Mutating a minibinder against a phage transcriptional regulator

The target, a phage transcriptional regulator from Enterobacterales, or possibly one domain of it: MSPVQFCKQLNGVNINQVNLFLESRHFLYDAEKDIYKSYVWRVHAYARDKYLTESPYIATTGFRQRQCYKIVLLKKGASWLYQQYLKGKLPMKKDWNGEFTHDKYSQVA

The starting binder, 94 residues long: SLSALSEDDEFSDAQVAARKARAAQTIKIYIPIAKQMIAALKAKIKKKKGKKKKKDEERLDKLQHILKKLQKGGIPASKLQLYQEFIQKLQASS

Predicted structure:
């Protein structure tokens, strides 16, 4: 599960800004070298295998192949990210109703 | 033990604020530089033809893209560094 997929379950989070938030906390960096191209997110060493990990895969564009990385949220990362949500530190949508809720209440017990 | 805790922790709120302030200062410095370089490139393009004109048009388009991003803000640190390096490289070649 990616950080974006996790945050889709949290009421009001601006999912388009989740990776930028993680970059601002120095968990991610953008490795893309082309000025026009979208971000290529990578995990910083001190977040790697603790909060986040990378799942490598080969992407094919025409006849070219490139190694790509899916950002994977680990259990400790999910707990940390949820705590940032409750603290009001996550990027929120403009029309957010101000409530810190998720798809499953839960499950205290 | 404490140094292990500080290496496992995310950036503090103070560290995040300092990074944002540093990024804002960098943006403030490079906006006028990008504007000056855009004006200079437009003048050079008027006097050029062929492959050299096309190269300057590509550089102009990249600078205009960068300036738009700098003015909007919300730029990750590594992306800002990429913009700095492009501008610095173009300054060295002019």

At one end of the site, the target's Glu23, Arg25 and His26 meet binder helix 2 and the loop before it. At the other, a target loop presents Ile35 and Tyr36 to binder helices 3 and 4. Between them, binder Pro76 rests against target Leu20, Glu23, Tyr39 and Trp41, while binder Lys79 pairs with target Asp30.

Every structure and every verdict on binding here is computed, not measured. Each step mutates the best design so far, called the reference, and is compared with it.

1. Would E7G be predicted to help or hurt the interaction? Neither, really. Binder Glu7, in helix 1, only grazes target Tyr46, and glycine makes no lasting contact. Binder Arg19 also comes away from target His26. The glutamate appears to contribute little, and the starting design remains the reference.

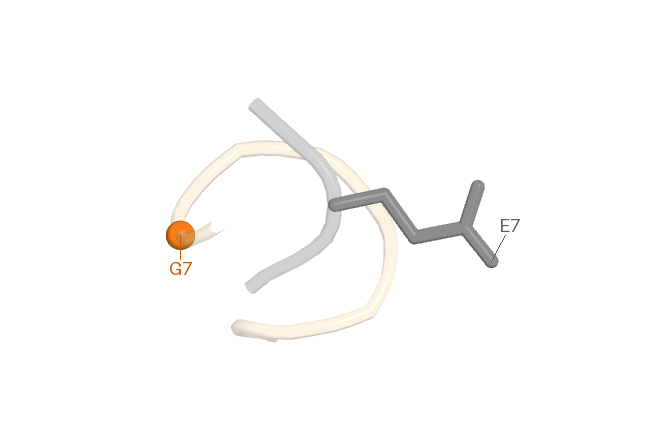
E7G, with the old side chain gray and the new residue orange; target residues, blue in close-ups, are too distant to appear. Throughout, dashed lines are the polar contacts of just the one model drawn; some don't hold up in repeat predictions, and the text doesn't count them.

2. If you tried L82E, what predicted outcome would you anticipate? A decline. Binder Leu82, in helix 4, lies against target Lys33 and Ile35, whereas the mutant cannot be placed reliably on the target. A charged carboxylate is probably a poor substitute for leucine beside the nonpolar isoleucine. The mutation is dropped.

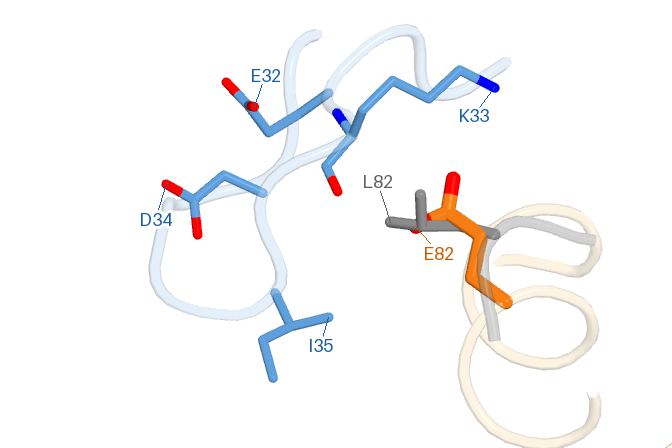
L82E, with target Glu32, Lys33, Asp34 and Ile35.

3. Up, down or flat: where does modelled binding go after Y83M? Down. Binder Tyr83, in helix 4, merely brushes target Ile35, yet with methionine the binding arrangement becomes uncertain. So slight a contact does not explain the loss, although the ring might help hold the binder in shape. Tyrosine stays.

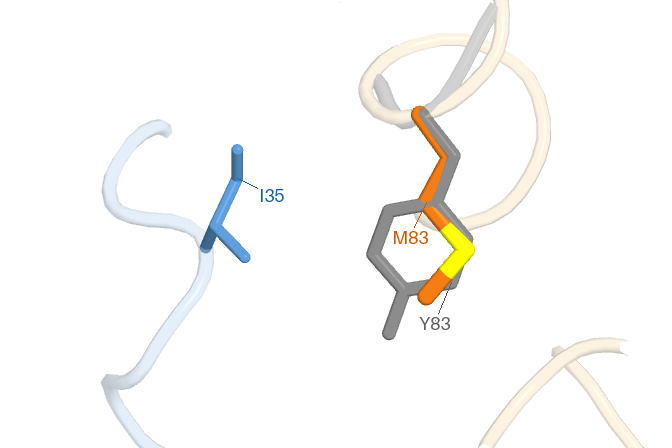
Y83M overlaid on the reference pose, with target Ile35.

4. Does V16E/F86L do anything to predicted binding? Yes, it weakens it greatly. Binder Val16, in helix 2, touches target Arg25, and binder Phe86, in helix 4, touches target Ile35. The mutant yields no dependable model of the complex. Disturbing nonpolar contacts at both ends of the site may be responsible, but the two effects cannot be separated. Neither mutation is kept.

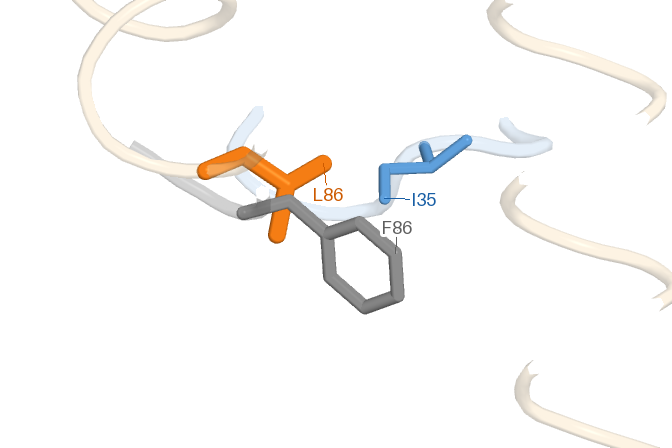
F86L overlaid on the reference pose, with target Ile35.

5. Could you say whether E10P/R19L is a favourable change? It is predicted to be neutral. In binder helix 2, leucine gives up Arg19's salt bridge and hydrogen bond to target Glu23, along with its contact with target His26. In the preceding loop, Glu10 only skims target Arg25, while proline settles against target Phe27. A gain may offset a loss, or both may matter little. The reference stands.

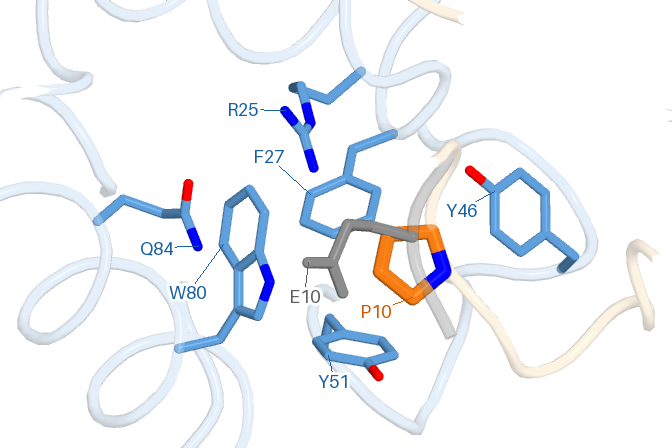
E10P, with target residues including Arg25, Phe27 and Trp80.

6. Would K79R help or hurt the modelled interaction? It helps. At this position in binder helix 4, arginine keeps lysine's salt bridge to target Asp30 and its packing against target Tyr39, and adds a hydrogen bond to the backbone of target Lys37. Its broad guanidinium group probably serves several partners more easily than lysine's single amine. Binder Pro76 also gains contact with target Asp30, and binder Tyr83 replaces Phe86 against target Ile35. This design becomes the reference.

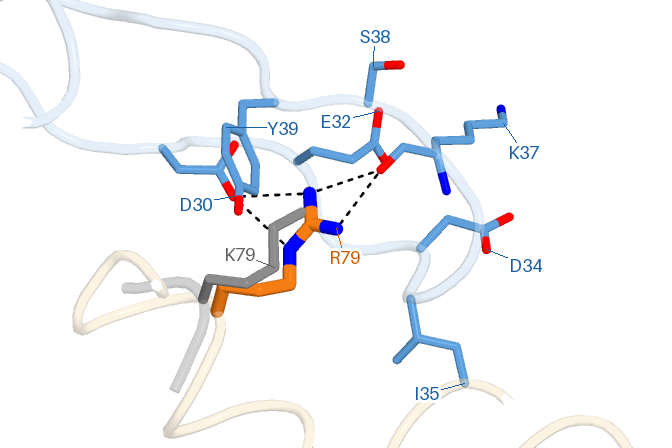
K79R, with target residues including Asp30, Lys37 and Tyr39.

7. What would you anticipate from L2I? Essentially no change in predicted binding. Position 2 lies in the binder's N-terminal loop, where neither leucine nor isoleucine holds on to the target, so moving the side chain's branch point presumably has nothing to affect. The reference is unchanged.

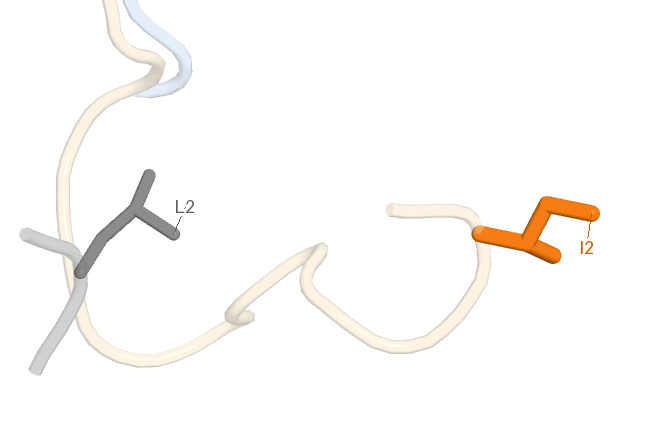
L2I, with no target residue near enough to show.

8. Is computed binding up, down or flat after L2V/H65S? Down. Binder His65, in helix 3, hydrogen-bonds to the backbone of target Ile35 and leans on target Tyr36. The shorter serine does neither, and binder Asp61 and Lys62 lose their hydrogen bonds to that tyrosine, although binder Arg79 and Phe86 gain contacts. Position 2 stays out of the interface, so H65S is the likelier cause, though it is not tested alone. Both are discarded.

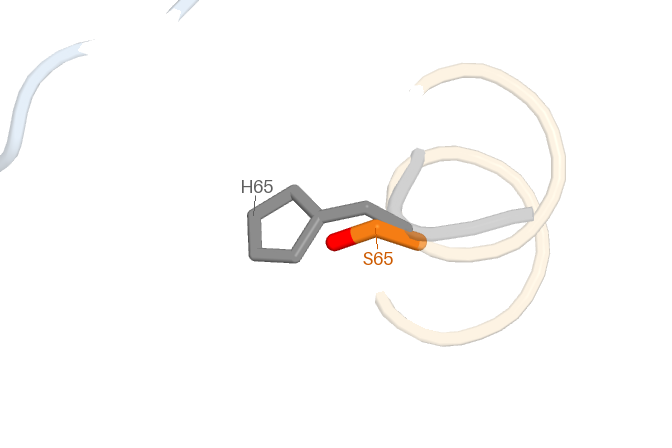
H65S, with no target residue near enough to show.

9. Is F11L/G74N predicted to be favourable for binding? Yes, favourable. Both sit in binder loops. Phe11 has no stable contact in the current reference, while Leu11 nestles against target Arg25 and His26 and hydrogen-bonds to the arginine through its own backbone, as Phe11 does in the starting design. Binder Asn74 adds a faint touch on target Gln17 to glycine's on target Leu20 and Tyr39, and binder Arg79 gains a hydrogen bond to the backbone of target Ile35. Leucine may seat its loop better, but the credit belongs to the pair, and both enter the reference.

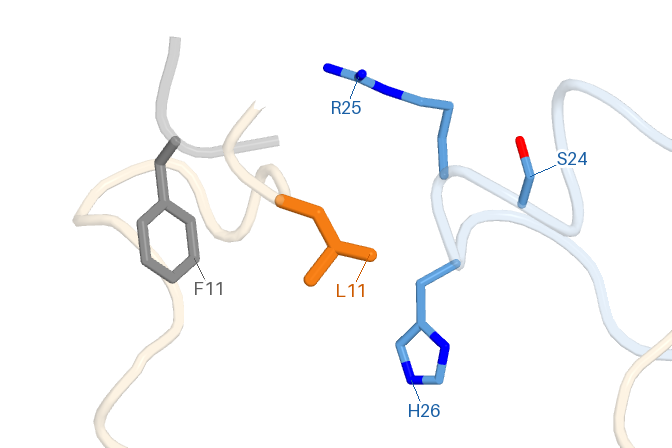
F11L, with target Ser24, Arg25 and His26.

10. Would V16I/I75H be expected to help or hurt? Hurt. Binder Ile16 meets target Arg25 as valine does, and binder loop position 75 grazes target Tyr39 with either side chain. However, target Arg25 loses its hydrogen bond to binder Leu11 and its salt bridge to binder Asp13. Extra bulk at position 16 may nudge the arginine aside, though the histidine could also contribute. The pair is dropped.

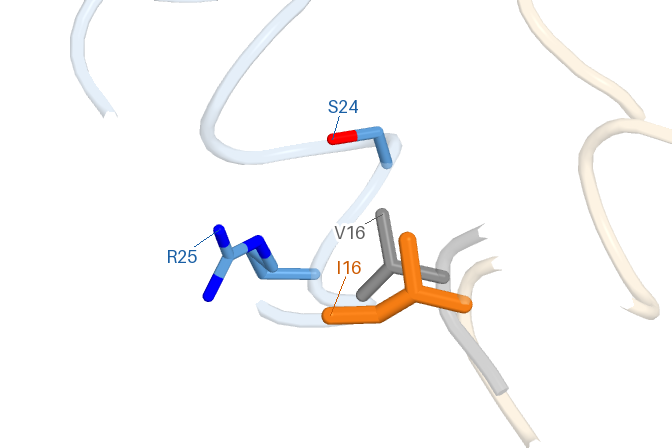
V16I, with target Ser24 and Arg25.

11. If you tried I66V, what would you expect of modelled binding? Essentially no change. In binder helix 3, the smaller valine still reaches target Ile35. Binder His65, Leu82 and Phe86 gain contact with that isoleucine as binder Lys62 loses it, suggesting that the surrounding side chains can adjust to a small nonpolar change. The reference keeps Ile66.

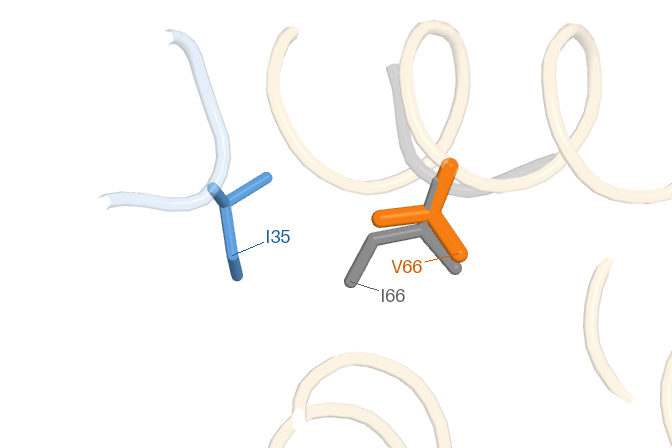
I66V, with target Ile35.

12. Up, down or flat: predicted binding after A23K/S78Q? Up. Binder Ala23, in helix 2, makes no lasting contact, but lysine reaches target Glu23 and forms a salt bridge. In helix 4, binder Gln78 trades serine's hydrogen bond to the backbone of target Asp30 for glancing contacts. Binder Arg19 also packs against target Glu23, and binder Leu5 against target Tyr46. The added charge pair is a plausible explanation, though neither mutation is isolated. Both are carried forward.

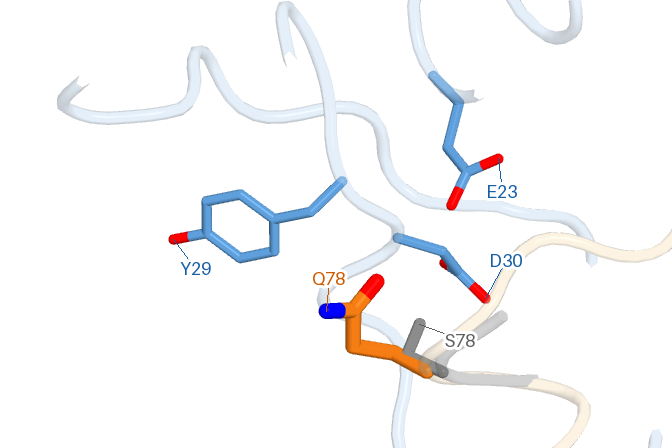
S78Q, with target Glu23, Tyr29 and Asp30.

13. Does S1N/R79K affect computed binding at all? Yes, it weakens it. The binder's first residue stays clear of the target either way. Binder Lys79 retains the contacts with target Asp30, Lys37 and Tyr39, but hydrogen-bonds to the target backbone at Asp34 instead of Ile35, and binder Lys62 slips off that isoleucine. Together with step 6, this points to a preference for arginine, which the reference retains.

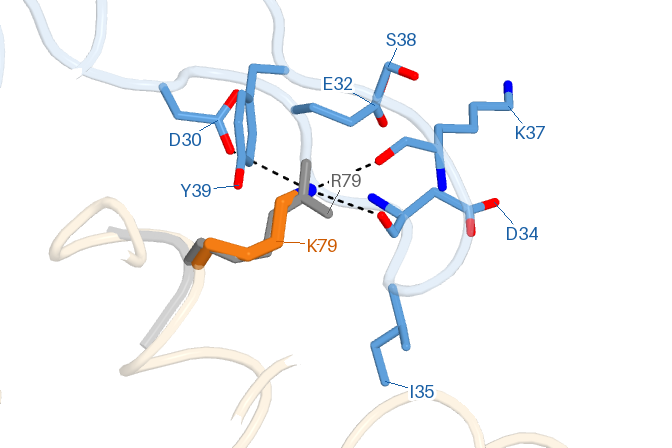
R79K, with target residues including Asp30, Asp34, Ile35 and Lys37.

14. Could you say whether D8S/A77I favours binding? The prediction is neutral. Binder loop residue Asp8 hydrogen-bonds through its backbone to target Lys50, whereas serine only brushes target Lys50 and Tyr51. In helix 4, binder Ile77 keeps alanine's backbone hydrogen bond to target Glu23, which needs no particular side chain. Binder Arg79 gains a hydrogen bond to the backbone of target Ser38, perhaps offsetting the loss. Neither mutation is adopted.

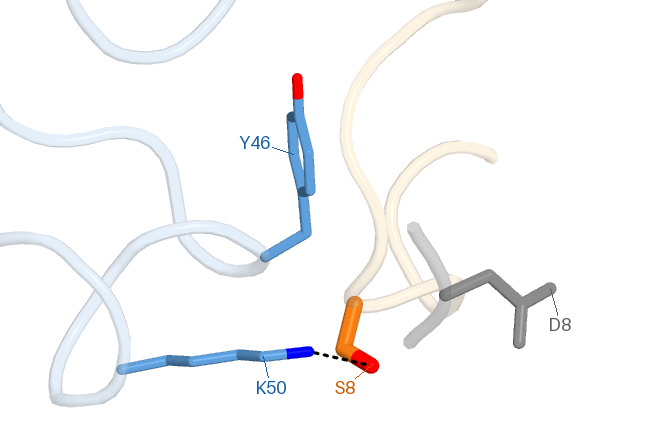
D8S, with target Tyr46 and Lys50.

15. Would E10Y/A77S help or hurt predicted binding? Neither, really. In this reference, binder Glu10 forms a salt bridge with target Arg25 and both touches and hydrogen-bonds to target Trp80. Tyrosine instead lies against target Phe27, Tyr46 and Tyr51, possibly an even trade of polar for aromatic contacts. Binder Ser77 keeps the backbone hydrogen bond to target Glu23 and adds another, while binder Arg19 stops packing against that glutamate. The reference stands.

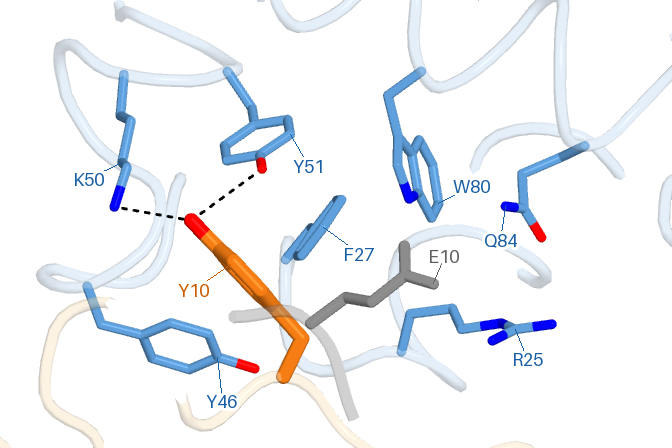
E10Y, with target residues including Arg25, Phe27, Tyr46, Tyr51 and Trp80.

16. What outcome would you anticipate from P76Q/L82D? A steep decline in predicted binding. Binder loop residue Pro76 fits against target Leu20, Glu23, Asp30, Tyr39 and Trp41, and binder Leu82 against target Lys33. The mutant has no trustworthy pose, so its contacts are unknown. An acid at position 82 echoes step 2, and replacing the rigid proline with a flexible, polar glutamine probably adds to the damage, though their shares are unresolved. Both are rejected.

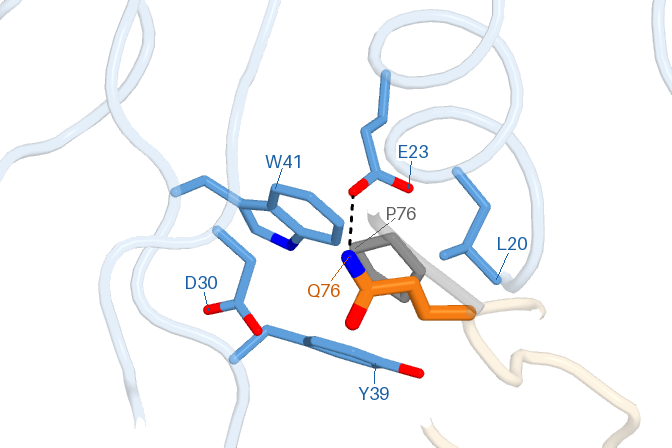
P76Q, with target Leu20, Glu23, Asp30, Tyr39 and Trp41.

The best design is the reference from step 12, carrying F11L/A23K/G74N/S78Q/K79R. It is predicted to bind far better than the start, and its interface is modelled with confidence.

Its sequence: SLSALSEDDELSDAQVAARKARKAQTIKIYIPIAKQMIAALKAKIKKKKGKKKKKDEERLDKLQHILKKLQKGNIPAQRLQLYQEFIQKLQASS

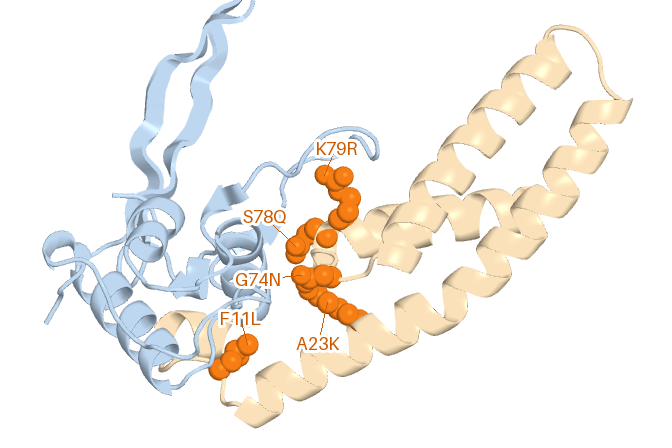
The final complex, with the target pale blue, the binder pale orange and side chains that differ from the start as orange spheres.

Against this target, the predictions favour long, positively charged side chains facing its acidic residues. The clearest case is arginine at binder position 79, which pairs with target Asp30 while bonding to the nearby loop backbone. Binder Lys23 opposite target Glu23 fits the same pattern, although it arrives with a second mutation.

They also favour nonpolar packing: binder Pro76 against target Leu20, Tyr39 and Trp41, and binder Ile66, Leu82 and Tyr83 along target Lys33 and Ile35. Binder Asp61, Lys62 and His65 add hydrogen bonds to that same target loop. Beside target Arg25, the best design places leucine at binder position 11 and a compact valine at 16.

Binder positions 2, 7, 8, 10, 19 and 77 each accept some change, often tested only in pairs, and position 66 accepts valine. The predictions argue against an acid at 82 or methionine at 83 and, on the less certain evidence of paired mutations, against glutamine at 76, serine at 65, and a bulkier or acidic side chain at 16.